# Design review of a minibinder for a Sulfolobaceae Rieske protein

The target was a Rieske domain-containing protein from Sulfolobaceae.

Target sequence: MRTCLNLTEIPEGDPVKVHAGDQLVVLVRIGRKVWAISPYCPHKGADIWKGDVINEKIRCYLHGYIYDLNTGRPVFVPYPEKYGKWRETGNLVEFPVSEEGEQVCVTISGPSQ

Starting binder sequence: GPPTEEELEERAEDLFQMIYFFIVLGGNANARRAIRERVEELPKKYIRKVIQMLEDMAPEIADDPEAQARRAEMLALLRAK

Co-folded model of the target and the binder:
């Protein structure tokens, strides 16, 4: 599945949900850079678009997990052990993004080739 | 079925984690709304546990006036229940 949008349709710095066929995808734009991610925080599935984008990182609003948009990896999980067990998280699920003129296109892999 | 004691204790720990991150990192309007909703859903017995944990964290933010203000805000919210 491939979905294209004009770059100007994606707000600067604020996550937005878009449809890519039957799936929801969250887009983040900083200047001409665009990332496409799963709408759900890998920690406990919170709506990632409700968070904040700072310095090419996204922070989940629910528990404060911060993920690097370039790698999808968690870069900050500040929960001292004395307030509970260290809480594991996965990585952001990211989708390929390509620039095609004034558009960006997101590719979401399906089961068929 | 109704939540078990263990489930309620897990919710209280989860609520403290949400508030802890809000205090230390600052949060947005969605974070505040989620905290208020979880406070409403949790029985007072467990709210008192969260209050105690917030009181115990004070030394961790002693040098951070903005975190101190956010902690005061959260304590007021919890105590109003």
């Amino acid at each position: 599945m491939r979905t294209c949008l004009n770059l100007t349709e994606i707000p600067e710095g604020d996550p937005v949900k878009v449809h890519a066929g039957d799936q929801l995808v969250v887009l983040v734009r900083i200047g001409r850079k665009v990332w496409a991610i799963s709408p759900y925080c890998p920690h406990k599935g919170a709506d990632i678009w409700k968070g904040d984008v700072i310095n090419e990182k996204i922070r989940c609003y629910l528990h404060g997990y911060i993920y690097d948009l370039n790698t999808g990896r968690p870069v900050f999980v500040p929960y001292p052990e004395k307030y509970g067990k260290w809480r594991e998280t996965g990585n952001l699920v990211e989708f390929p993004v390509s620039e095609e003129g004034e558009q960006v296109c997101v590719t979401i892999s399906g089961p068929s080739q | 079925g109704p939540p078990t004691e263990e489930e309620l204790e897990e919710r209280a720990e989860d609520l403290f984690q949400m508030i802890y991150f809000f205090i230390v990192l600052g949060g947005n309007a969605n974070a505040r709304r989620a905290i208020r909703e979880r406070v409403e859903e949790l029985p007072k017995k467990y709210i008192r546990k969260v209050i105690q944990m917030l009181e115990d964290m004070a030394p961790e933010i002693a040098d951070d006036p903005e975190a101190q203000a956010r902690r005061a805000e959260m304590l007021a919210l919890l105590r109003a229940k």

All structures and outcomes described here came from calculation, and none was measured experimentally.

1. The binder swap Ala31→Val lowered predicted affinity. Ala31, in helix 2, had only grazed the target's Tyr61, whereas valine packed against it. The added contact did not explain the decline, although a branched side chain may have been awkward so close to the target. The starting design remained the baseline.

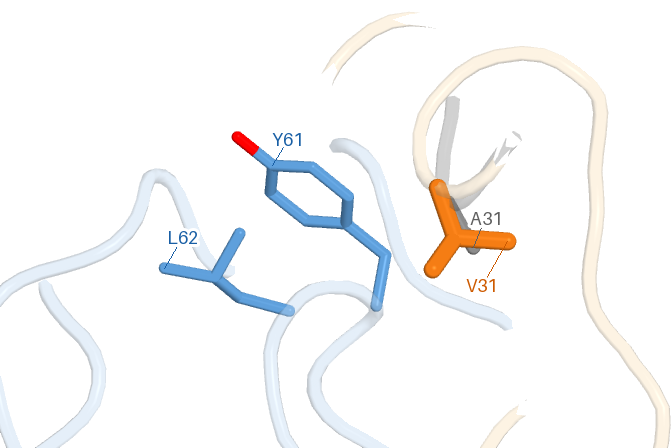
Ala31→Val beside target Tyr61 and Leu62, with the old side chain in gray, the new one in orange and target residues in blue. In every panel, a dashed line is a polar contact in that particular model; a bond that most other predictions lack is treated as absent in the text.

2. With Gly26→Asn + Leu54→Val, the modelled interaction got stronger. Binder position 26, in the loop after helix 1, made a backbone hydrogen bond to target Arg59 both before and after. Position 54, in helix 3, had no lasting contact with the target in either form. The contacts therefore offered no explanation, and neither swap could be credited alone. Both were carried into the new baseline.

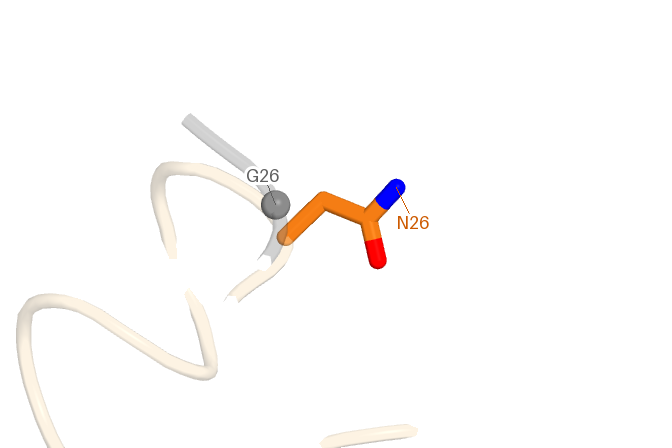
Gly26→Asn, with no target residue near enough to be drawn.

3. Gln17→Trp + Phe21→Trp was strongly disfavored by the calculation and was dropped. In helix 1, Trp17 still lay against target Tyr79 and Tyr83, but lost the glutamine's contact with Trp86 and its backbone hydrogen bond to Tyr79. Trp21 kept target His63 while exchanging Arg59, Leu62 and Gly64 for Pro78 and Tyr79. Binder Asn26 also lost its bond to Arg59. Two bulky indole rings may have been more than this face of the helix could accommodate.

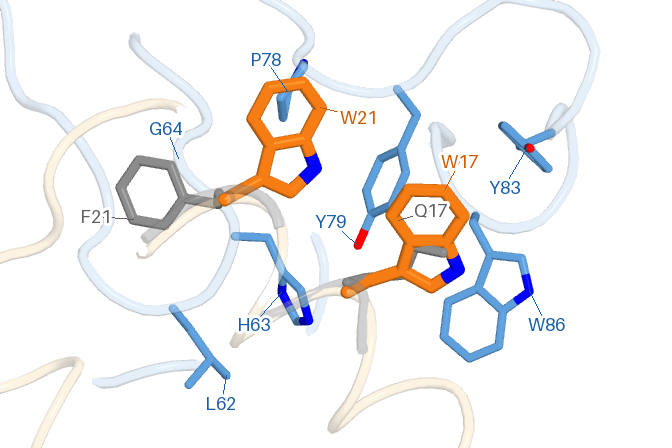
Gln17→Trp + Phe21→Trp among target Leu62, His63, Gly64, Pro78, Tyr79, Tyr83 and Trp86.

4. Predicted affinity fell with Asn28→Gln. The loop asparagine had hydrogen-bonded to both Asp52 and the Lys50 backbone of the target. Glutamine kept the Asp52 bond and leaned on target Tyr61, but missed Lys50. Binder Phe16 gained target Trp86, while Asn30 stopped packing against Lys50 and binder positions 25 and 26 lost their backbone bonds to Arg59. One extra methylene apparently displaced the loop, and Asn28 stayed.

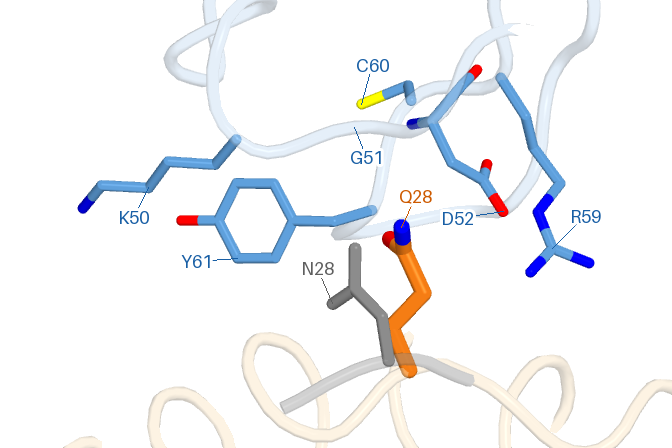
Asn28→Gln with target Lys50, Gly51, Asp52, Arg59, Cys60 and Tyr61.

5. Asn28→Tyr was expected to hurt severely, leaving the baseline unchanged. The mutant could not be placed reliably on the target, so there were no new contacts to examine. A large aromatic ring was probably unable to reproduce the short amide's paired hydrogen bonds to target Lys50 and Asp52.

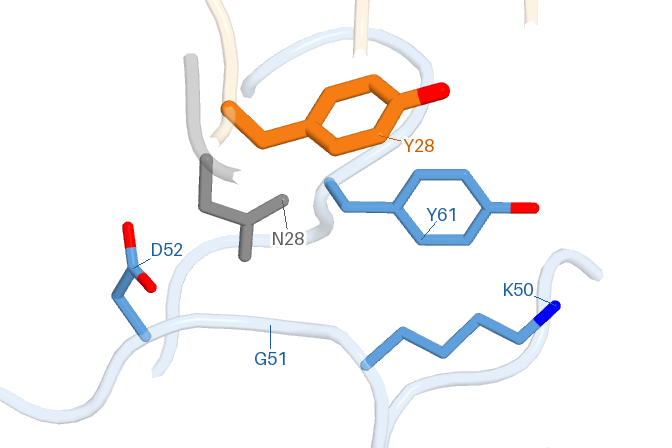
Asn28→Tyr with target Lys50, Gly51, Asp52 and Tyr61.

6. Leu25→Phe left predicted affinity essentially unchanged. At the end of helix 1, phenylalanine did what leucine had done, resting against target Phe76 and Pro78 and keeping the backbone hydrogen bond to Arg59. Binder Phe16 and Gln17 picked up contacts with target Trp86 and His63, respectively, to no net benefit. A larger hydrophobic group seemed to offer little here, and the swap was not adopted.

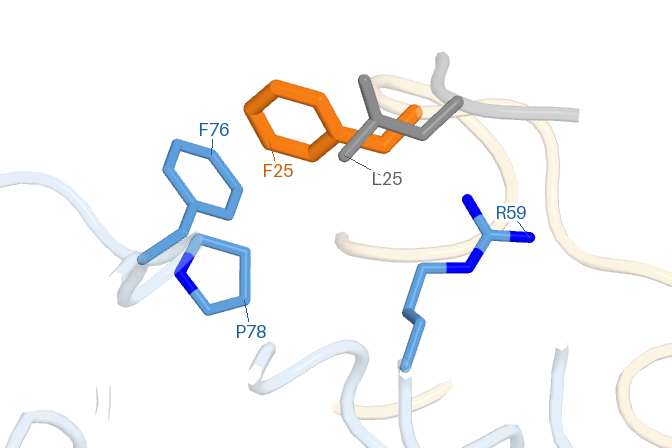
Leu25→Phe near target Arg59, Phe76 and Pro78.

7. The modelled interaction became much weaker with Gly27→Glu. This loop glycine had brushed target Arg59, yet glutamate formed no salt bridge or other stable contact. Binder Leu25 and Asn26 lost their backbone bonds to Arg59, and Asn28 lost its bond to target Asp52. Extra packing by binder Phe16, Met18 and Phe21 did not compensate. Glycine allows backbone angles that other residues resist, and the loop may have depended on that freedom. Gly27 was retained.

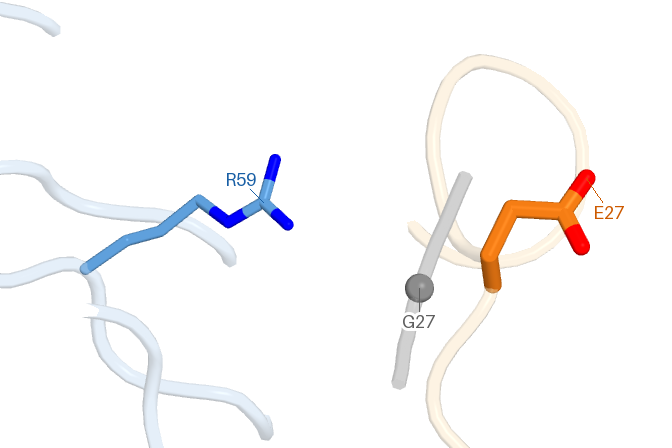
Gly27→Glu beside target Arg59.

8. Met18→Phe + Ala31→Leu was expected to reduce affinity and was set aside. In helix 1, Phe18 kept the methionine's contact with target Leu62 and added His63. Leu31 also reached Leu62, whereas alanine had only skimmed target Tyr61. Despite the extra packing, binder Asp14 lost its hydrogen bond to His63, and binder positions 25 and 26 lost theirs to Arg59. Crowding around Leu62 may have shifted the binder, though the two swaps' effects could not be separated.

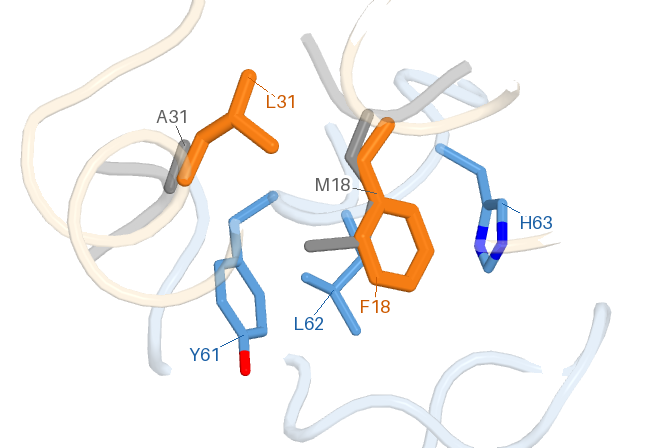
Met18→Phe + Ala31→Leu with target Tyr61, Leu62 and His63.

9. Predicted affinity rose with Leu25→Asn. Asparagine kept the backbone bond to target Arg59 and the contact with Phe76, but no longer packed against Pro78. Elsewhere in helix 1, Gln17 gained a hydrogen bond to target Tyr65 and contact with His63, and Phe16 met target Trp86. The last two contacts had also appeared with Phe25 without benefit, which made the Tyr65 bond the likelier contributor. Perhaps the smaller polar residue let the helix settle differently. This mutant became the baseline.

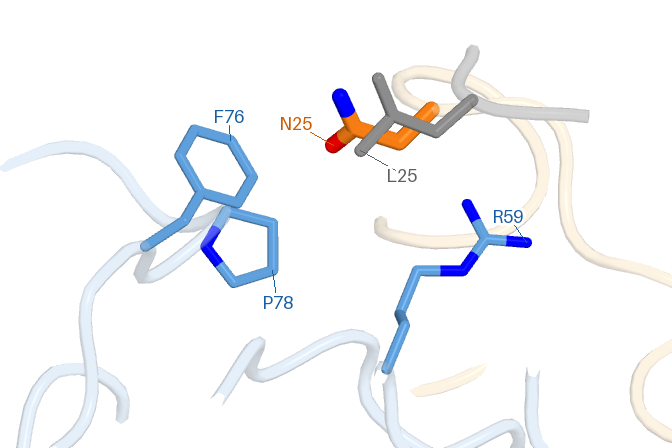
Leu25→Asn near target Arg59, Phe76 and Pro78.

10. The calculation heavily disfavored Asn28→Asp + Glu60→Tyr, and neither swap was kept. Asp28 lost the hydrogen bonds to target Lys50 and Asp52, plausibly because a carboxylate cannot donate them and would repel Asp52. In helix 3, Tyr60 made only glancing contact with target Lys82, where glutamate had formed a salt bridge. The binder's hydrogen bonds to target Tyr65 and Arg59 went too. Either swap could have accounted for much of the decline.

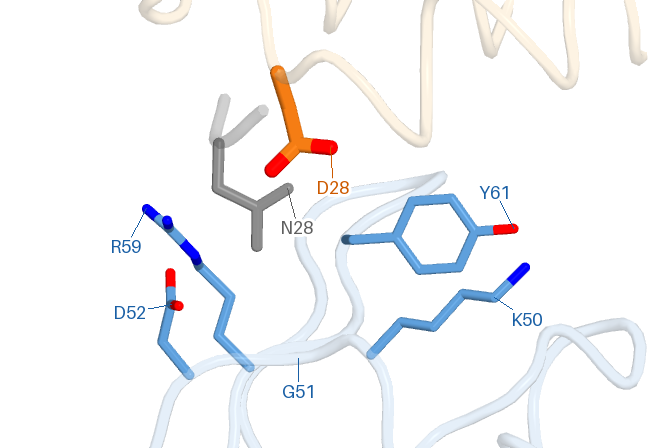
Asn28→Asp with target Lys50, Gly51, Asp52, Arg59 and Tyr61.

11. Asp14→Ile + Tyr20→Gln sharply reduced predicted affinity. In the baseline's helix 1, Asp14 had formed a salt bridge with target Lys44 and a hydrogen bond to His63, while Tyr20 had lain against target Tyr79, Pro80 and Tyr83. No trustworthy bound arrangement emerged for the mutant, which was discarded. Removing a charge and an aromatic ring together presumably loosened two separate anchors.

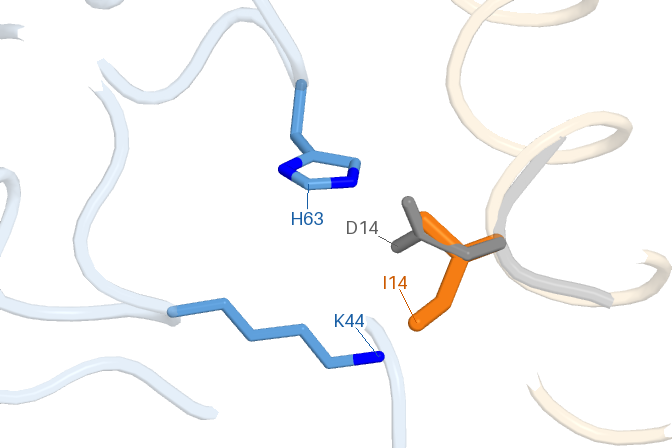
Asp14→Ile, laid onto the earlier design's pose, with target Lys44 and His63.

12. Asp14→Thr weakened the modelled interaction. Threonine made only faint contact with target His63, losing both the hydrogen bond to it and the salt bridge to Lys44. Binder Gln17 also lost its bond to target Tyr65. This single swap suggested that a small neutral hydroxyl could not stand in for the carboxylate, and the baseline kept Asp14.

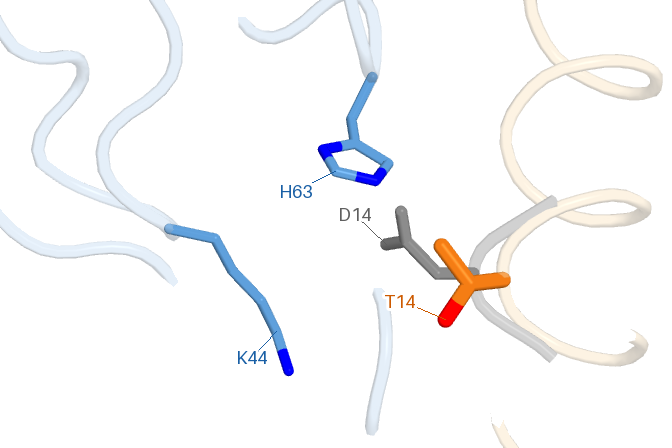
Asp14→Thr beside target Lys44 and His63.

13. Tyr20→Ile + Glu60→Gln was expected to hurt greatly and was not taken forward. Its position on the target was too uncertain for contacts to be assigned. Isoleucine lacked the flat ring that had met target Tyr79, Pro80 and Tyr83, and glutamine lacked the charge that had paired with Lys82. Both changes affected the same stretch of the target, so they may together have undone the binder's hold there.

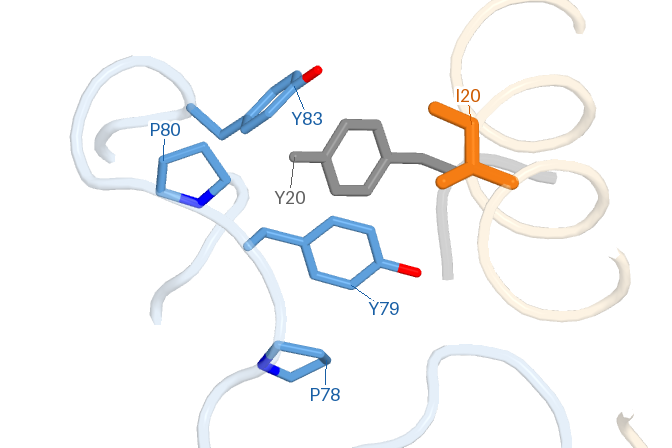
Tyr20→Ile with target Pro78, Tyr79, Pro80 and Tyr83.

14. Glu6→Ala + Ala31→Ser was expected to enhance affinity. Position 6, early in helix 1, made no persistent target contact before or after. Ser31 turned alanine's marginal touch on target Tyr61 into a hydrogen bond to that residue's backbone, and binder Ala34 gained packing against Tyr61. A hydroxyl on a very small side chain seemed to suit a site where valine had not. Serine was thus the likelier cause, although it was not tested alone. Both swaps joined the baseline.

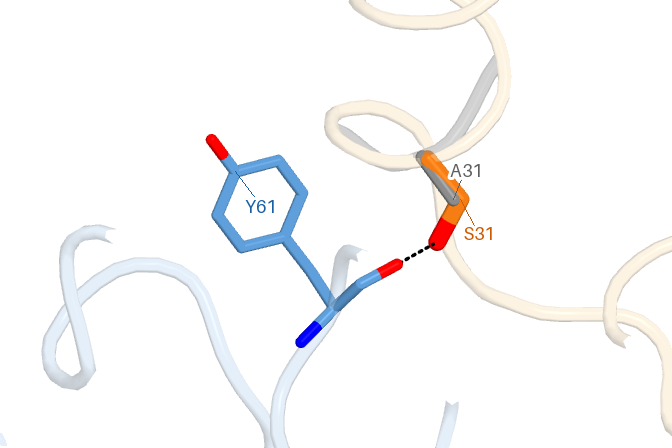
Ala31→Ser beside target Tyr61.

15. Predicted affinity fell steeply with Tyr20→Met + Glu60→Arg, and the baseline stood. Methionine still reached target Tyr79 and Tyr83 but lost Pro80. Arg60 merely grazed Pro80, and a positive charge replaced the acid that had paired with target Lys82. Binder Glu13 also lost its hydrogen bond to target Trp86, and Phe16 came away from Tyr83 and Trp86. The lost ring, the reversed charge or both may have unsettled this side of the interface.

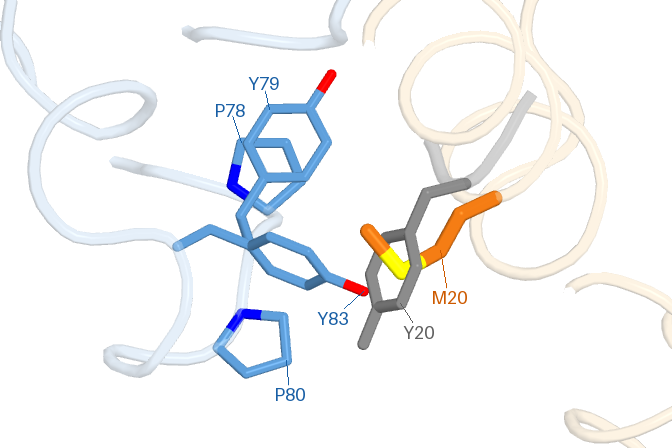
Tyr20→Met with target Pro78, Tyr79, Pro80 and Tyr83.

16. Met18→Leu + Ser31→Ala made the modelled interaction far weaker. Leu18 kept target Leu62 and added His63, and binder Asn25 packed more closely against target Phe76. Ala31, however, could not hydrogen-bond to the target's Tyr61 backbone, and binder Ala34 lost its Tyr61 contact. The visible losses pointed to removal of the serine, although a cost from branched leucine could not be excluded. Met18 and Ser31 were retained.

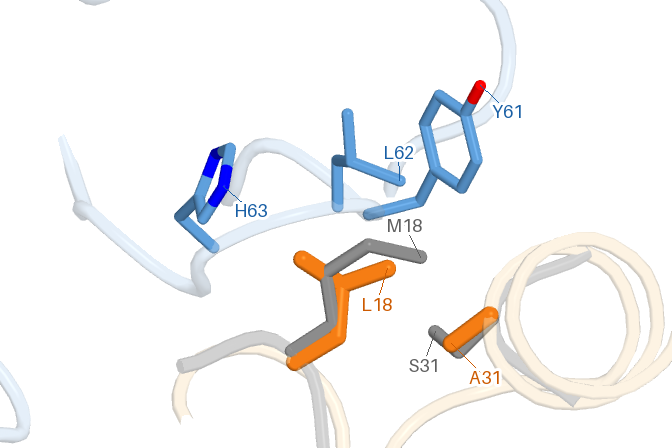
Met18→Leu + Ser31→Ala with target Tyr61, Leu62 and His63.

17. Gln17→His + Phe21→Ser was disfavored by the calculation and left behind. His17 preserved the contacts with target Tyr79 and Trp86 and added Tyr83, but lost His63 and the Tyr65 hydrogen bond. Ser21 bonded to the target's His63 backbone and still touched Tyr79, while giving up Arg59, Leu62, Gly64 and Pro78. Binder Asp14 also lost its salt bridge to target Lys44. The new hydrogen bond apparently could not repay these combined losses.

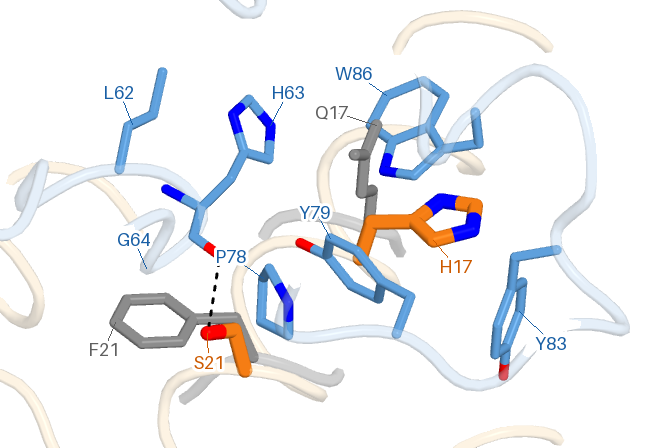
Gln17→His + Phe21→Ser among target Leu62, His63, Gly64, Pro78, Tyr79, Tyr83 and Trp86.

18. With Glu13→Trp, predicted affinity declined. This helix 1 glutamate had formed a salt bridge with target Lys85, and had both hydrogen-bonded to and rested against Trp86. Tryptophan preserved only the packing. Contact between aromatic rings seemed a poor exchange for those polar interactions, and Glu13 stayed.

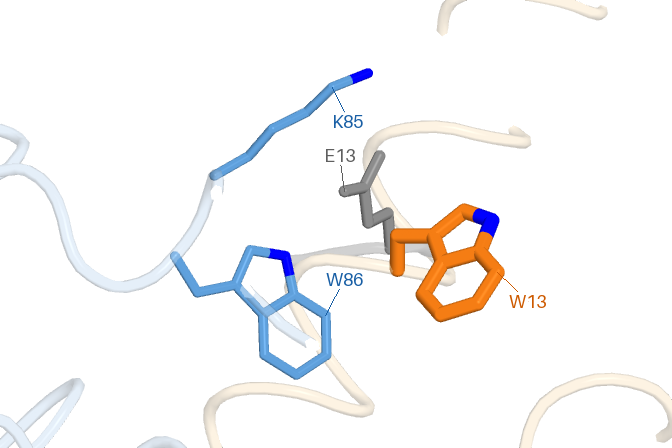
Glu13→Trp beside target Lys85 and Trp86.

19. Asn25→Leu + Ser31→Ala was expected to reduce affinity greatly. In the baseline, Asn25 only lightly touched target Arg59, Phe76 and Pro78, and leucine restored the backbone bond to Arg59 and packing against the other two. Yet the serine's bond to target Tyr61 disappeared, along with binder Ala34's contact with Tyr61 and Phe21's with Pro78. Both mutants that removed Ser31 had now fared poorly, supporting its importance, though this one also undid a favored swap at position 25. It was not adopted.

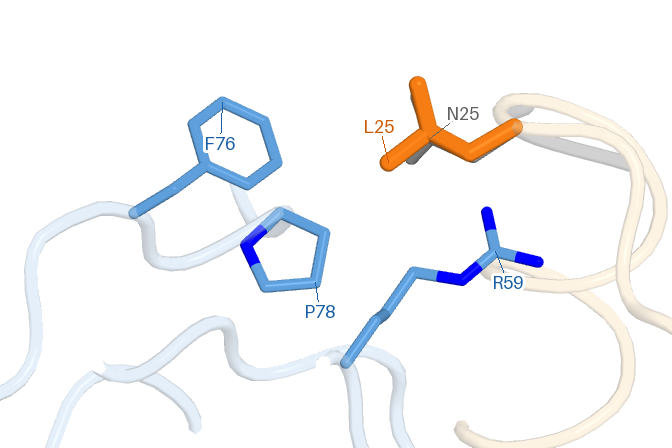
Asn25→Leu near target Arg59, Phe76 and Pro78.

The best design overall was mutant 14, which carried Glu6→Ala + Leu25→Asn + Gly26→Asn + Ala31→Ser + Leu54→Val. Its predicted affinity was far higher than that of the starting design, and its interface was modelled with confidence.

Final binder sequence: GPPTEAELEERAEDLFQMIYFFIVNNGNANSRRAIRERVEELPKKYIRKVIQMVEDMAPEIADDPEAQARRAEMLALLRAK

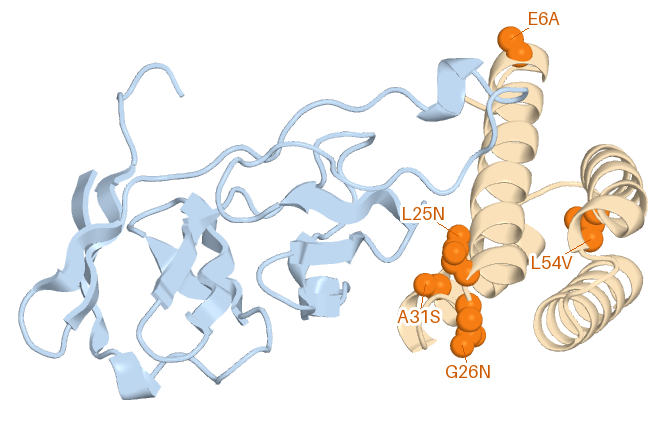
The whole final complex, with the target in pale blue, the binder in pale orange and side chains that differ from the start as orange spheres.

Taken together, the predictions favored a binder whose first helix combined aromatic packing with specific polar contacts. Phe21 spanned target Arg59, Leu62, His63, Gly64, Pro78 and Tyr79, while Tyr20 covered target Tyr79, Pro80 and Tyr83. Gln17 hydrogen-bonded to target Tyr65 and Tyr79, Met18 met target Leu62, and Phe16 met target Tyr83 and Trp86. Three binder acids faced target lysines: Glu13 with Lys85, Asp14 with Lys44 and Glu60 with Lys82. Single swaps supported the acids at 13 and 14, whereas positions 17, 18, 20, 21 and 60 were changed only in pairs, and Phe16 was never varied.

Around the binder's loop and second helix, the calculation preferred small or short polar residues. These were asparagine at 25, glycine at 27, asparagine at 28 to bridge target Lys50 and Asp52, and probably serine at 31 to reach the target's Tyr61 backbone, with binder Asn30 and Ala34 packing alongside. The predictions argued against removing the acids or the aromatic rings, lengthening residue 28, putting glutamate at 27, or adding hydrophobic bulk at 31 or at 17 and 21 together. Extra packing repeatedly failed to raise predicted affinity when hydrogen bonds were lost with it.